Interviewer: The target is the protein moxZ from Paracoccus, and the binder is a helical minibinder of 70 residues.

Target sequence: MAPADAAPDWLEVEDPRTPEAFLAGASGLPAAQLAPSLATLTAHYRESPRMIANRVLQLWREYPDVSLDRMMADLVPPADAPQQSLGPVAQQYRVLRDRGADHAEALAGARGGAGR

Starting binder: SSEEEYEREYRELRREMEEELQRYDDRRLRYLFRDFKQDAGYARRRGDEEEIIEVLEDYRILFENWKRNQ

Predicted complex (target, then binder):
């Protein structure tokens, strides 16, 4: 794969970066700050850490009114939630934000599974 | 085989979404299709059968829900 095809906002399968280094480079936040947040998301979501990193960065770029670390923290479901997929949660969040919900409203709806 | 089954579902789901994108200029469907291609493509390049099946099930449910809301 040519290096020019590795967009800064997407961590491809063959990319040598760790997911926390990828997020740090894109956001300007320290990798040490991001690593615990990513580990927590990985414990709650079915996707690999690399897929989770790609999804949260993409979501943050689309809705930059909150910081990446807040986006990641707020995506953590309740401690007793069953394991779930982040893709559907992100999709519901986008739907609600596009309909005018703010960050908190969209997360509440997305984590509750109320699609529109 | 299970490989034949999920590869058939991948092709069908992708084709069905593309077909609806030709009929509807709908931002929800555009996001759904983009995310589906990203997640399914990633899983398929890794060759992880269980991950592929989970992605296909997730996005089939989302797509069927989208269709019901049209």
């Amino acid at each position: 794969m040519a290096p020019a095809d590795a967009a800064p906002d997407w961590l491809e399968v063959e990319d040598p970066r760790t997911p926390e280094a990828f997020l740090a480079g894109a956001s300007g936040l320290p990798a040490a700050q991001l690593a615990p947040s990513l580990a927590t998301l990985t414990a709650h979501y079915r996707e690999s850490p690399r897929m989770i990193a790609n999804r949260v960065l993409q979501l943050w770029r689309e809705y930059p009114d909150v910081s990446l670390d807040r986006m990641m923290a707020d995506l953590v479901p309740p401690a007793d939630a069953p394991q779930q997929s982040l893709g559907p949660v992100a999709q519901q969040y986008r739907v609600l934000r596009d309909r005018g919900a703010d960050h908190a409203e969209a997360l509440a709806g997305a984590r509750g599974g109320a699609g529109r | 085989s299970s490989e034949e089954e999920y590869e058939r579902e991948y092709r069908e789901l992708r084709r069905e979404m593309e077909e609806e994108l030709q009929r509807y200029d709908d931002r929800r469907l555009r996001y759904l299709f983009r995310d589906f291609k990203q997640d399914a493509g990633y899983a398929r390049r890794r060759g992880d059968e269980e991950e592929i099946i989970e992605v296909l099930e997730d996005y089939r449910i989302l797509f069927e829900n989208w269709k019901r809301n049209q």

What is the site like?

Designer: It spans helices and loops, mixing charged and polar side chains with a few hydrophobic ones. The binder meets it with its second and third helices. All structures and binding outcomes here are computer predictions, not measurements.

Interviewer: How does the binder change D58T fare?

Designer: Predicted binding is weaker. Binder Asp58, on the third helix, hydrogen-bonds to target Ser85 and rests on target Pro88. Threonine loses the bond and only grazes the proline, and that looser fit may be the cost.

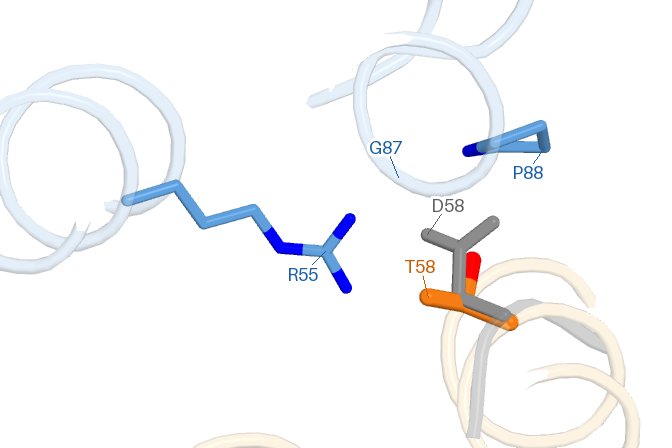
D58T near target Arg55, Gly87 and Pro88, with the old side chain gray, the new one orange and target residues blue. Only one of the repeated predictions is pictured each time, with dashes for its possible hydrogen bonds; a bond that most other predictions lack is treated as absent in the text.

Interviewer: What about R28D with D58V?

Designer: This candidate is predicted to bind better and becomes the best design so far. On the second helix, binder position 28 keeps its contacts with target Gln91 and Val95, but trades a like-charge neighbor, target Arg99, for another, Asp98. Binder Val58 gives up the Ser85 bond yet stays against Pro88, a natural partner for a nonpolar side chain. Neither change can be credited alone.

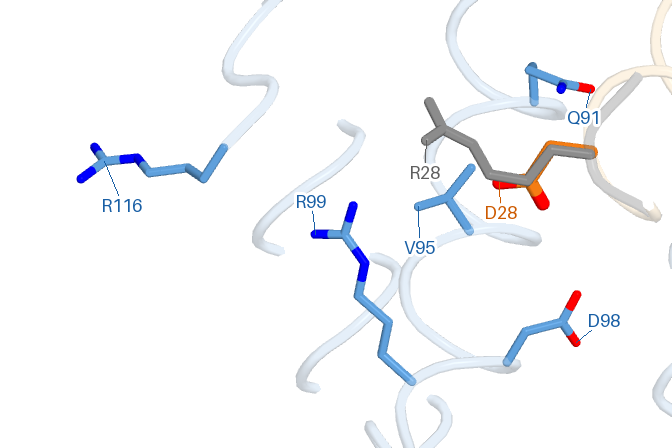
R28D with target Gln91, Val95, Asp98 and Arg99.

Interviewer: And adding R34L and R45W?

Designer: Predicted binding is far weaker, with no reliable pose. Binder Arg34 bonds to target Gln58 and Glu62, while binder Arg45 pairs with target Glu12. Uncharged replacements cannot make either salt bridge, a likely cause.

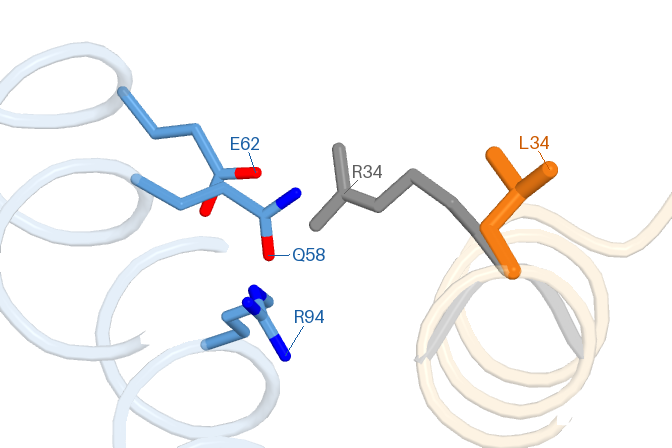
R34L overlaid on the earlier pose, with target Gln58, Glu62 and Arg94.

Interviewer: What do L32Y and D39V do?

Designer: They are predicted to weaken binding greatly. Tyrosine lies against target Gln91 as leucine does, and valine keeps the contact with target Met51. But binder Asp39's salt bridge to target Arg55 disappears, as does binder Asp28's backbone bond to Gln91. New bonds elsewhere apparently don't compensate.

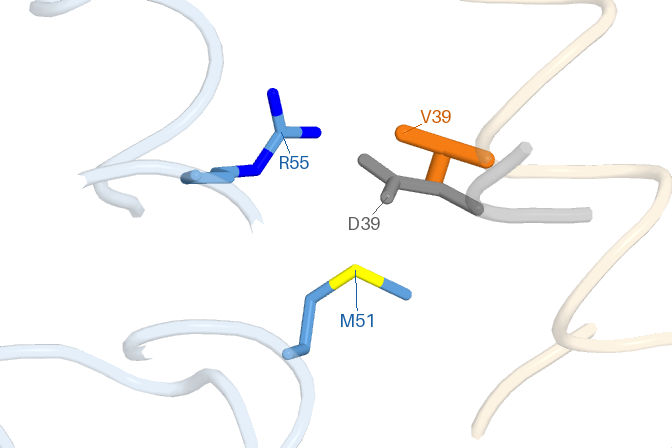
D39V with target Met51 and Arg55.

Interviewer: How about D35W alone?

Designer: It is predicted to bind much worse. Binder Asp35 forms salt bridges with both target Arg55 and Arg94. Tryptophan touches more of the target, including Leu59 and Ala90, but makes neither bridge. Charge seems to matter more here than bulk.

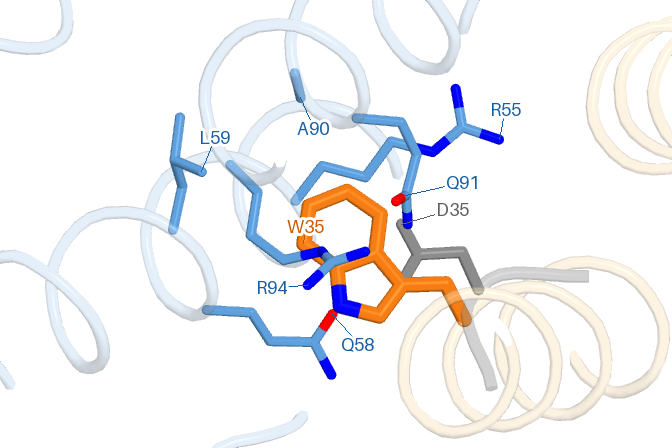
D35W among target Arg55, Gln58, Leu59, Ala90, Gln91 and Arg94.

Interviewer: Take Q38V with Y59F.

Designer: Predicted binding is much weaker, and the binder's placement is uncertain. Binder Gln38 sits against target Trp10 and hydrogen-bonds to target Arg55 and Gln58, which valine's side chain cannot do. Binder Tyr59 only brushes the target, so I suspect mainly Q38V.

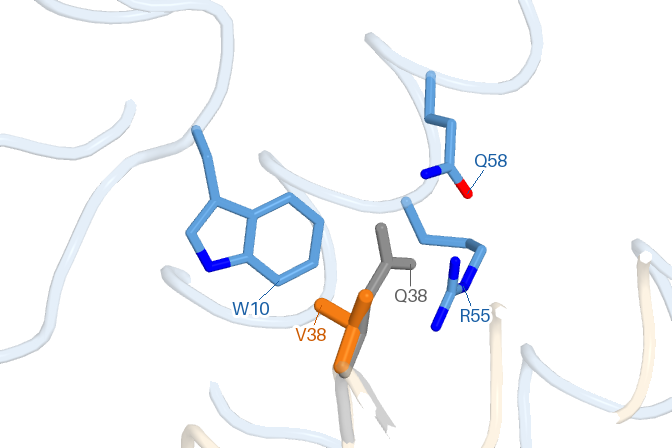
Q38V overlaid on the earlier pose, with target Trp10, Arg55 and Gln58.

Interviewer: What happens with Y31L and E54R?

Designer: Predicted binding is about the same, so neither is kept. Binder Tyr31 lies against target Arg94, which leucine hardly reaches. Binder position 54 still touches target Arg46 but loses its salt bridge to it. The contacts don't explain why these losses are tolerated.

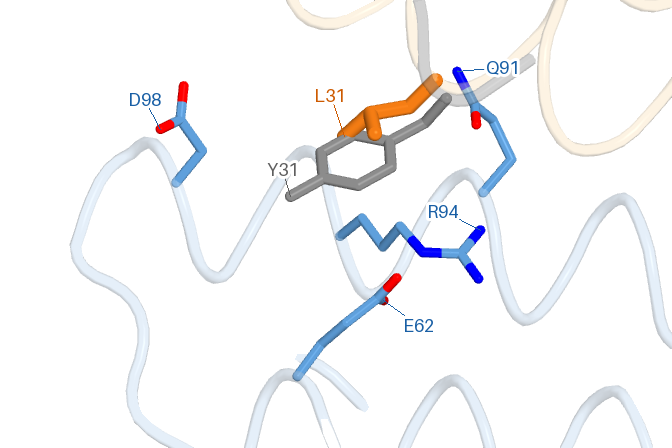
Y31L with target Glu62, Gln91, Arg94 and Asp98.

Interviewer: And D35K with E54P?

Designer: The pair is predicted to weaken binding severely, leaving no dependable pose. Lysine would put a positive charge between target Arg55 and Arg94. Proline removes binder Glu54's bridge to target Arg46 and may distort the third helix. Either could be responsible.

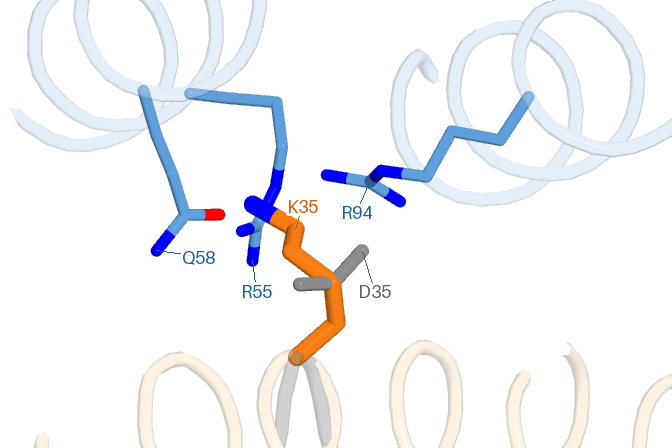
D35K overlaid on the earlier pose, with target Arg55, Gln58 and Arg94.

Interviewer: What does E51Q do?

Designer: Predicted binding is far stronger, making this the best design so far. Binder position 51, on the third helix, touches target Met51 both before and after, so the contacts offer no explanation. Removing a negative charge near target Glu47 may help, but that is inference.

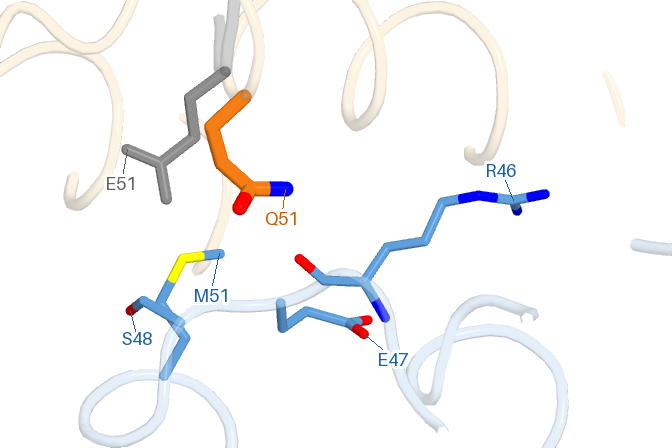
E51Q with target Arg46, Glu47, Ser48 and Met51.

Interviewer: How does Y42I compare?

Designer: Predicted binding is essentially unchanged, and tyrosine stays. Binder Tyr42 covers target Glu12, Val13 and Met51 and hydrogen-bonds to target Arg50. Isoleucine loses that bond but nestles against target Trp10, Arg50 and Met51, perhaps an even trade.

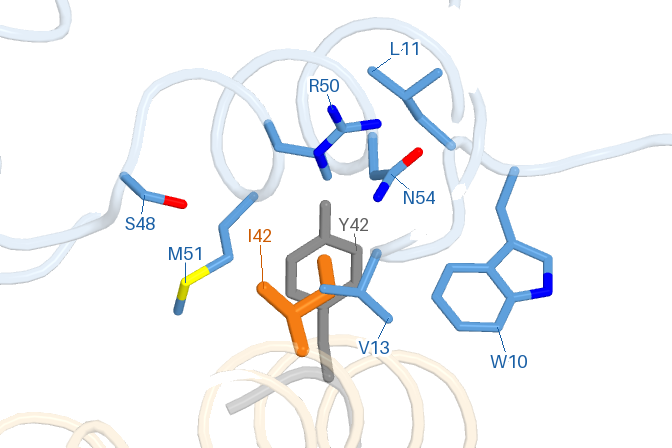
Y42I with target Trp10, Val13, Arg50 and Met51.

Interviewer: What about R34Y and D35N?

Designer: This candidate is predicted to bind far worse and has no trustworthy pose. Both binder positions lose their charge, and with it the salt bridges to target Glu62, Arg55 and Arg94. Tyrosine and asparagine can hydrogen-bond, but that appears insufficient.

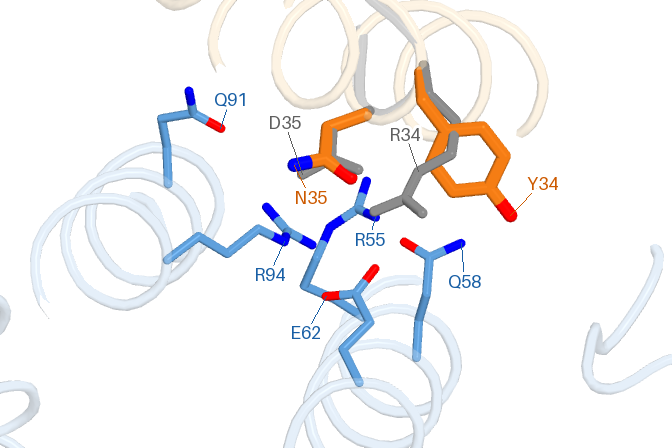
R34Y and D35N overlaid on the earlier pose, with target Arg55, Gln58, Glu62 and Arg94.

Interviewer: And Q51Y with Y59L?

Designer: Predicted binding is much weaker, with no clear docking position. Tyrosine may be too bulky where binder Gln51 meets target Met51. Alternatively, binder Tyr59, which just skims target Arg55 and Gly87, may support the binder's fold.

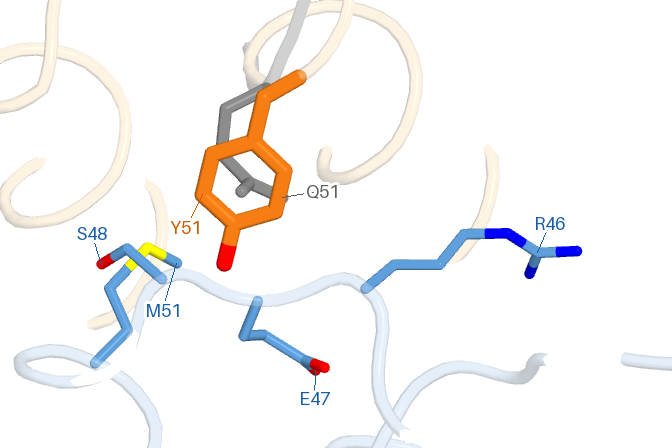
Q51Y overlaid on the earlier pose, with target Arg46, Glu47, Ser48 and Met51.

Interviewer: How do Q38M and L62D fare?

Designer: They are predicted to weaken binding sharply, and no convincing pose emerges. Methionine lacks the amide suited to target Arg55 and Gln58. Aspartate puts a charge where binder Leu62 rests on the nonpolar ring of target Pro88. Both are plausible costs.

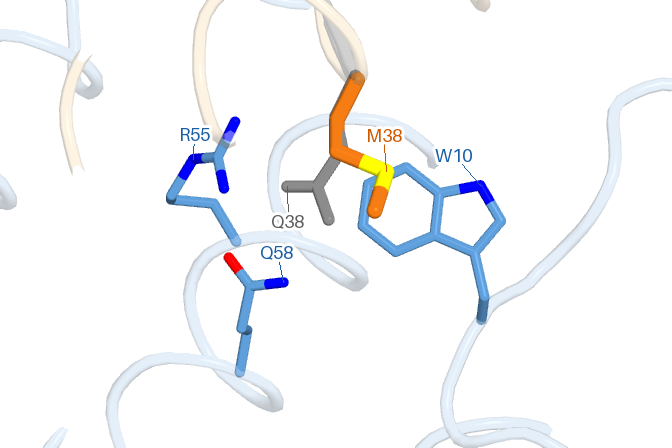
Q38M overlaid on the earlier pose, with target Trp10, Arg55 and Gln58.

Interviewer: What is the effect of Y42E?

Designer: Predicted binding is far weaker. Glutamate gains a salt bridge to target Arg50 and still touches Met51, but leaves target Glu12 and Val13. Since isoleucine is tolerated in this same design, the position probably needs hydrophobic bulk more than a charge partner.

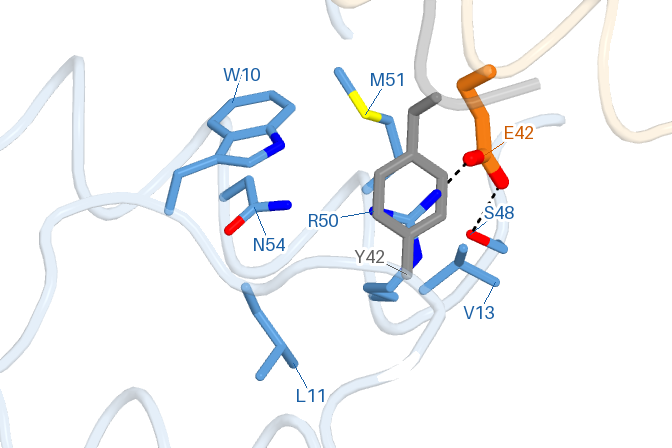
Y42E with target Trp10, Val13, Arg50 and Met51.

Interviewer: What about E54R with N65Q?

Designer: They are predicted to strengthen binding, and both enter the best design so far. Binder position 54 switches its salt bridge from target Arg46 to Glu47 and keeps a hydrogen bond to target Ser85. Binder Gln51 gains a bond to the backbone of target Arg46. Binder position 65 has no lasting contact either way. The new bonds may explain the gain, though E54R brings none in its earlier pairing with Y31L.

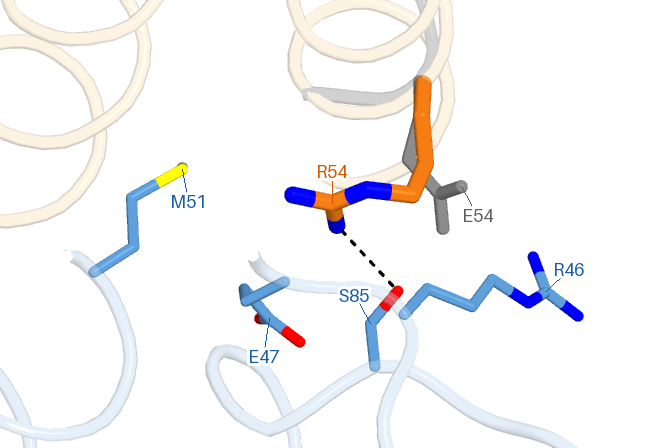
E54R with target Arg46, Glu47, Met51 and Ser85.

Interviewer: And R34Q with L62K?

Designer: This pair is predicted to bind much worse, without a credible pose. Glutamine cannot replace binder Arg34's salt bridge to target Glu62, and lysine brings a charge to the contact with target Pro88. Their effects can't be separated.

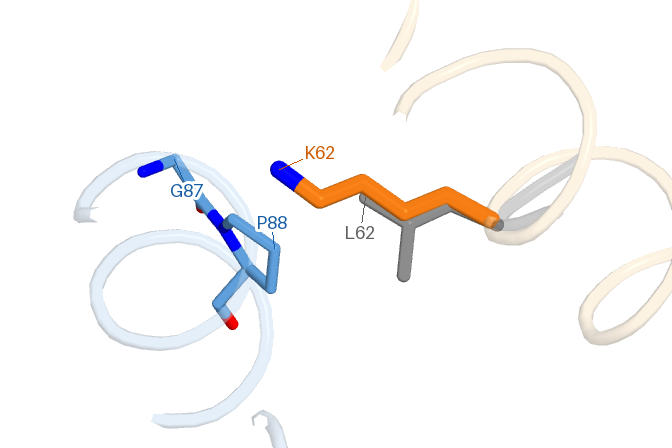
L62K overlaid on the earlier pose, with target Gly87 and Pro88.

Interviewer: What happens when Y31L joins Y42I?

Designer: Predicted binding is far weaker, and the pose is unresolved. Each appears in an earlier candidate with little effect. Together they remove the rings lying against target Arg94 and around target Arg50, so the losses may compound, or this version of the binder may be less tolerant.

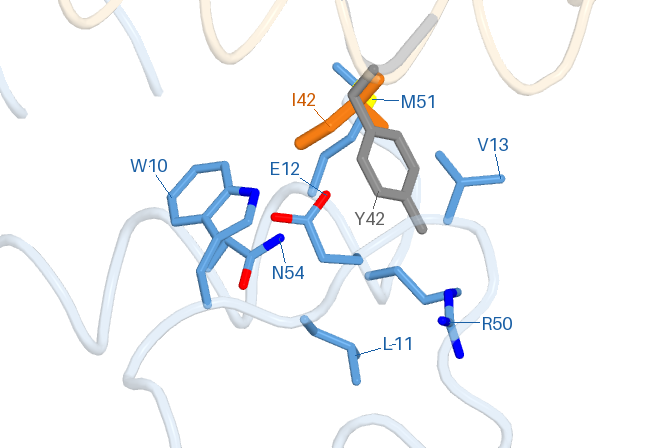
Y42I overlaid on the earlier pose, with target Glu12, Val13, Arg50 and Met51.

Interviewer: And Y24K with Y42I?

Designer: These are predicted to weaken binding heavily, with no settled pose. Binder Tyr24 sits in a loop without a stable target contact, so contacts can't explain its part. It may support the fold, or binder Tyr42's packing and bond to target Arg50 may now matter more.

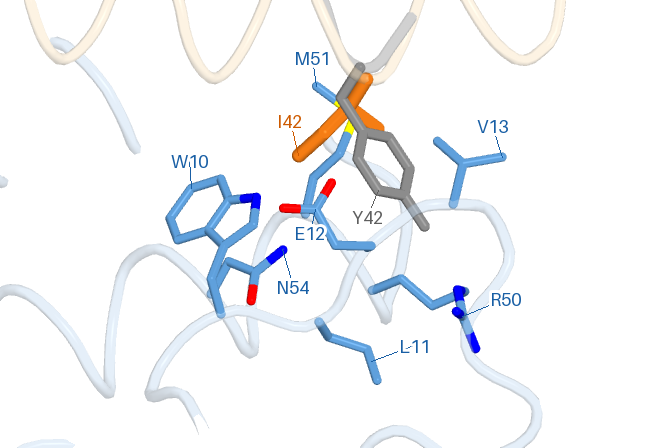
Y42I overlaid on the earlier pose, with target Trp10, Val13, Arg50 and Met51.

Interviewer: Which design is best overall?

Designer: The one carrying R28D, E51Q, E54R, D58V and N65Q. It is predicted to bind far better than the start, with a confidently modelled interface.

Final binder: SSEEEYEREYRELRREMEEELQRYDDRDLRYLFRDFKQDAGYARRRGDEEQIIRVLEVYRILFEQWKRNQ

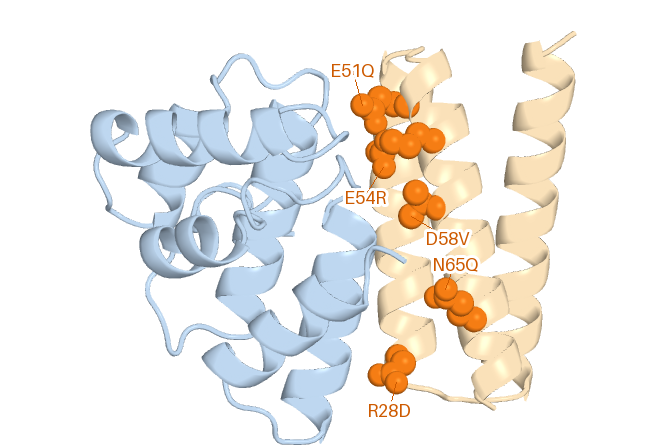
The final complex, target pale blue and binder pale orange, with side chains that differ from the start as orange spheres.

Interviewer: So what does this target want from a binder?

Designer: The predictions favor a charged, polar center on the binder's second helix. Asp35, between target Arg55 and Arg94, has the clearest support. Paired changes also point to keeping binder Arg34 for target Glu62, binder Asp39 for target Arg55, and binder Gln38 for target Arg55 and Gln58. Binder position 42 suits a hydrophobic side chain near target Met51, with tyrosine safest.

On the third helix, they favor neutral glutamine at 51, arginine at 54 facing target Glu47 in that setting, and nonpolar residues at 58 and 62 against target Pro88. They argue against trading central salt bridges for bulk, putting charge at binder positions 42 or 62, and assuming that changes tolerated in one design will be tolerated in another.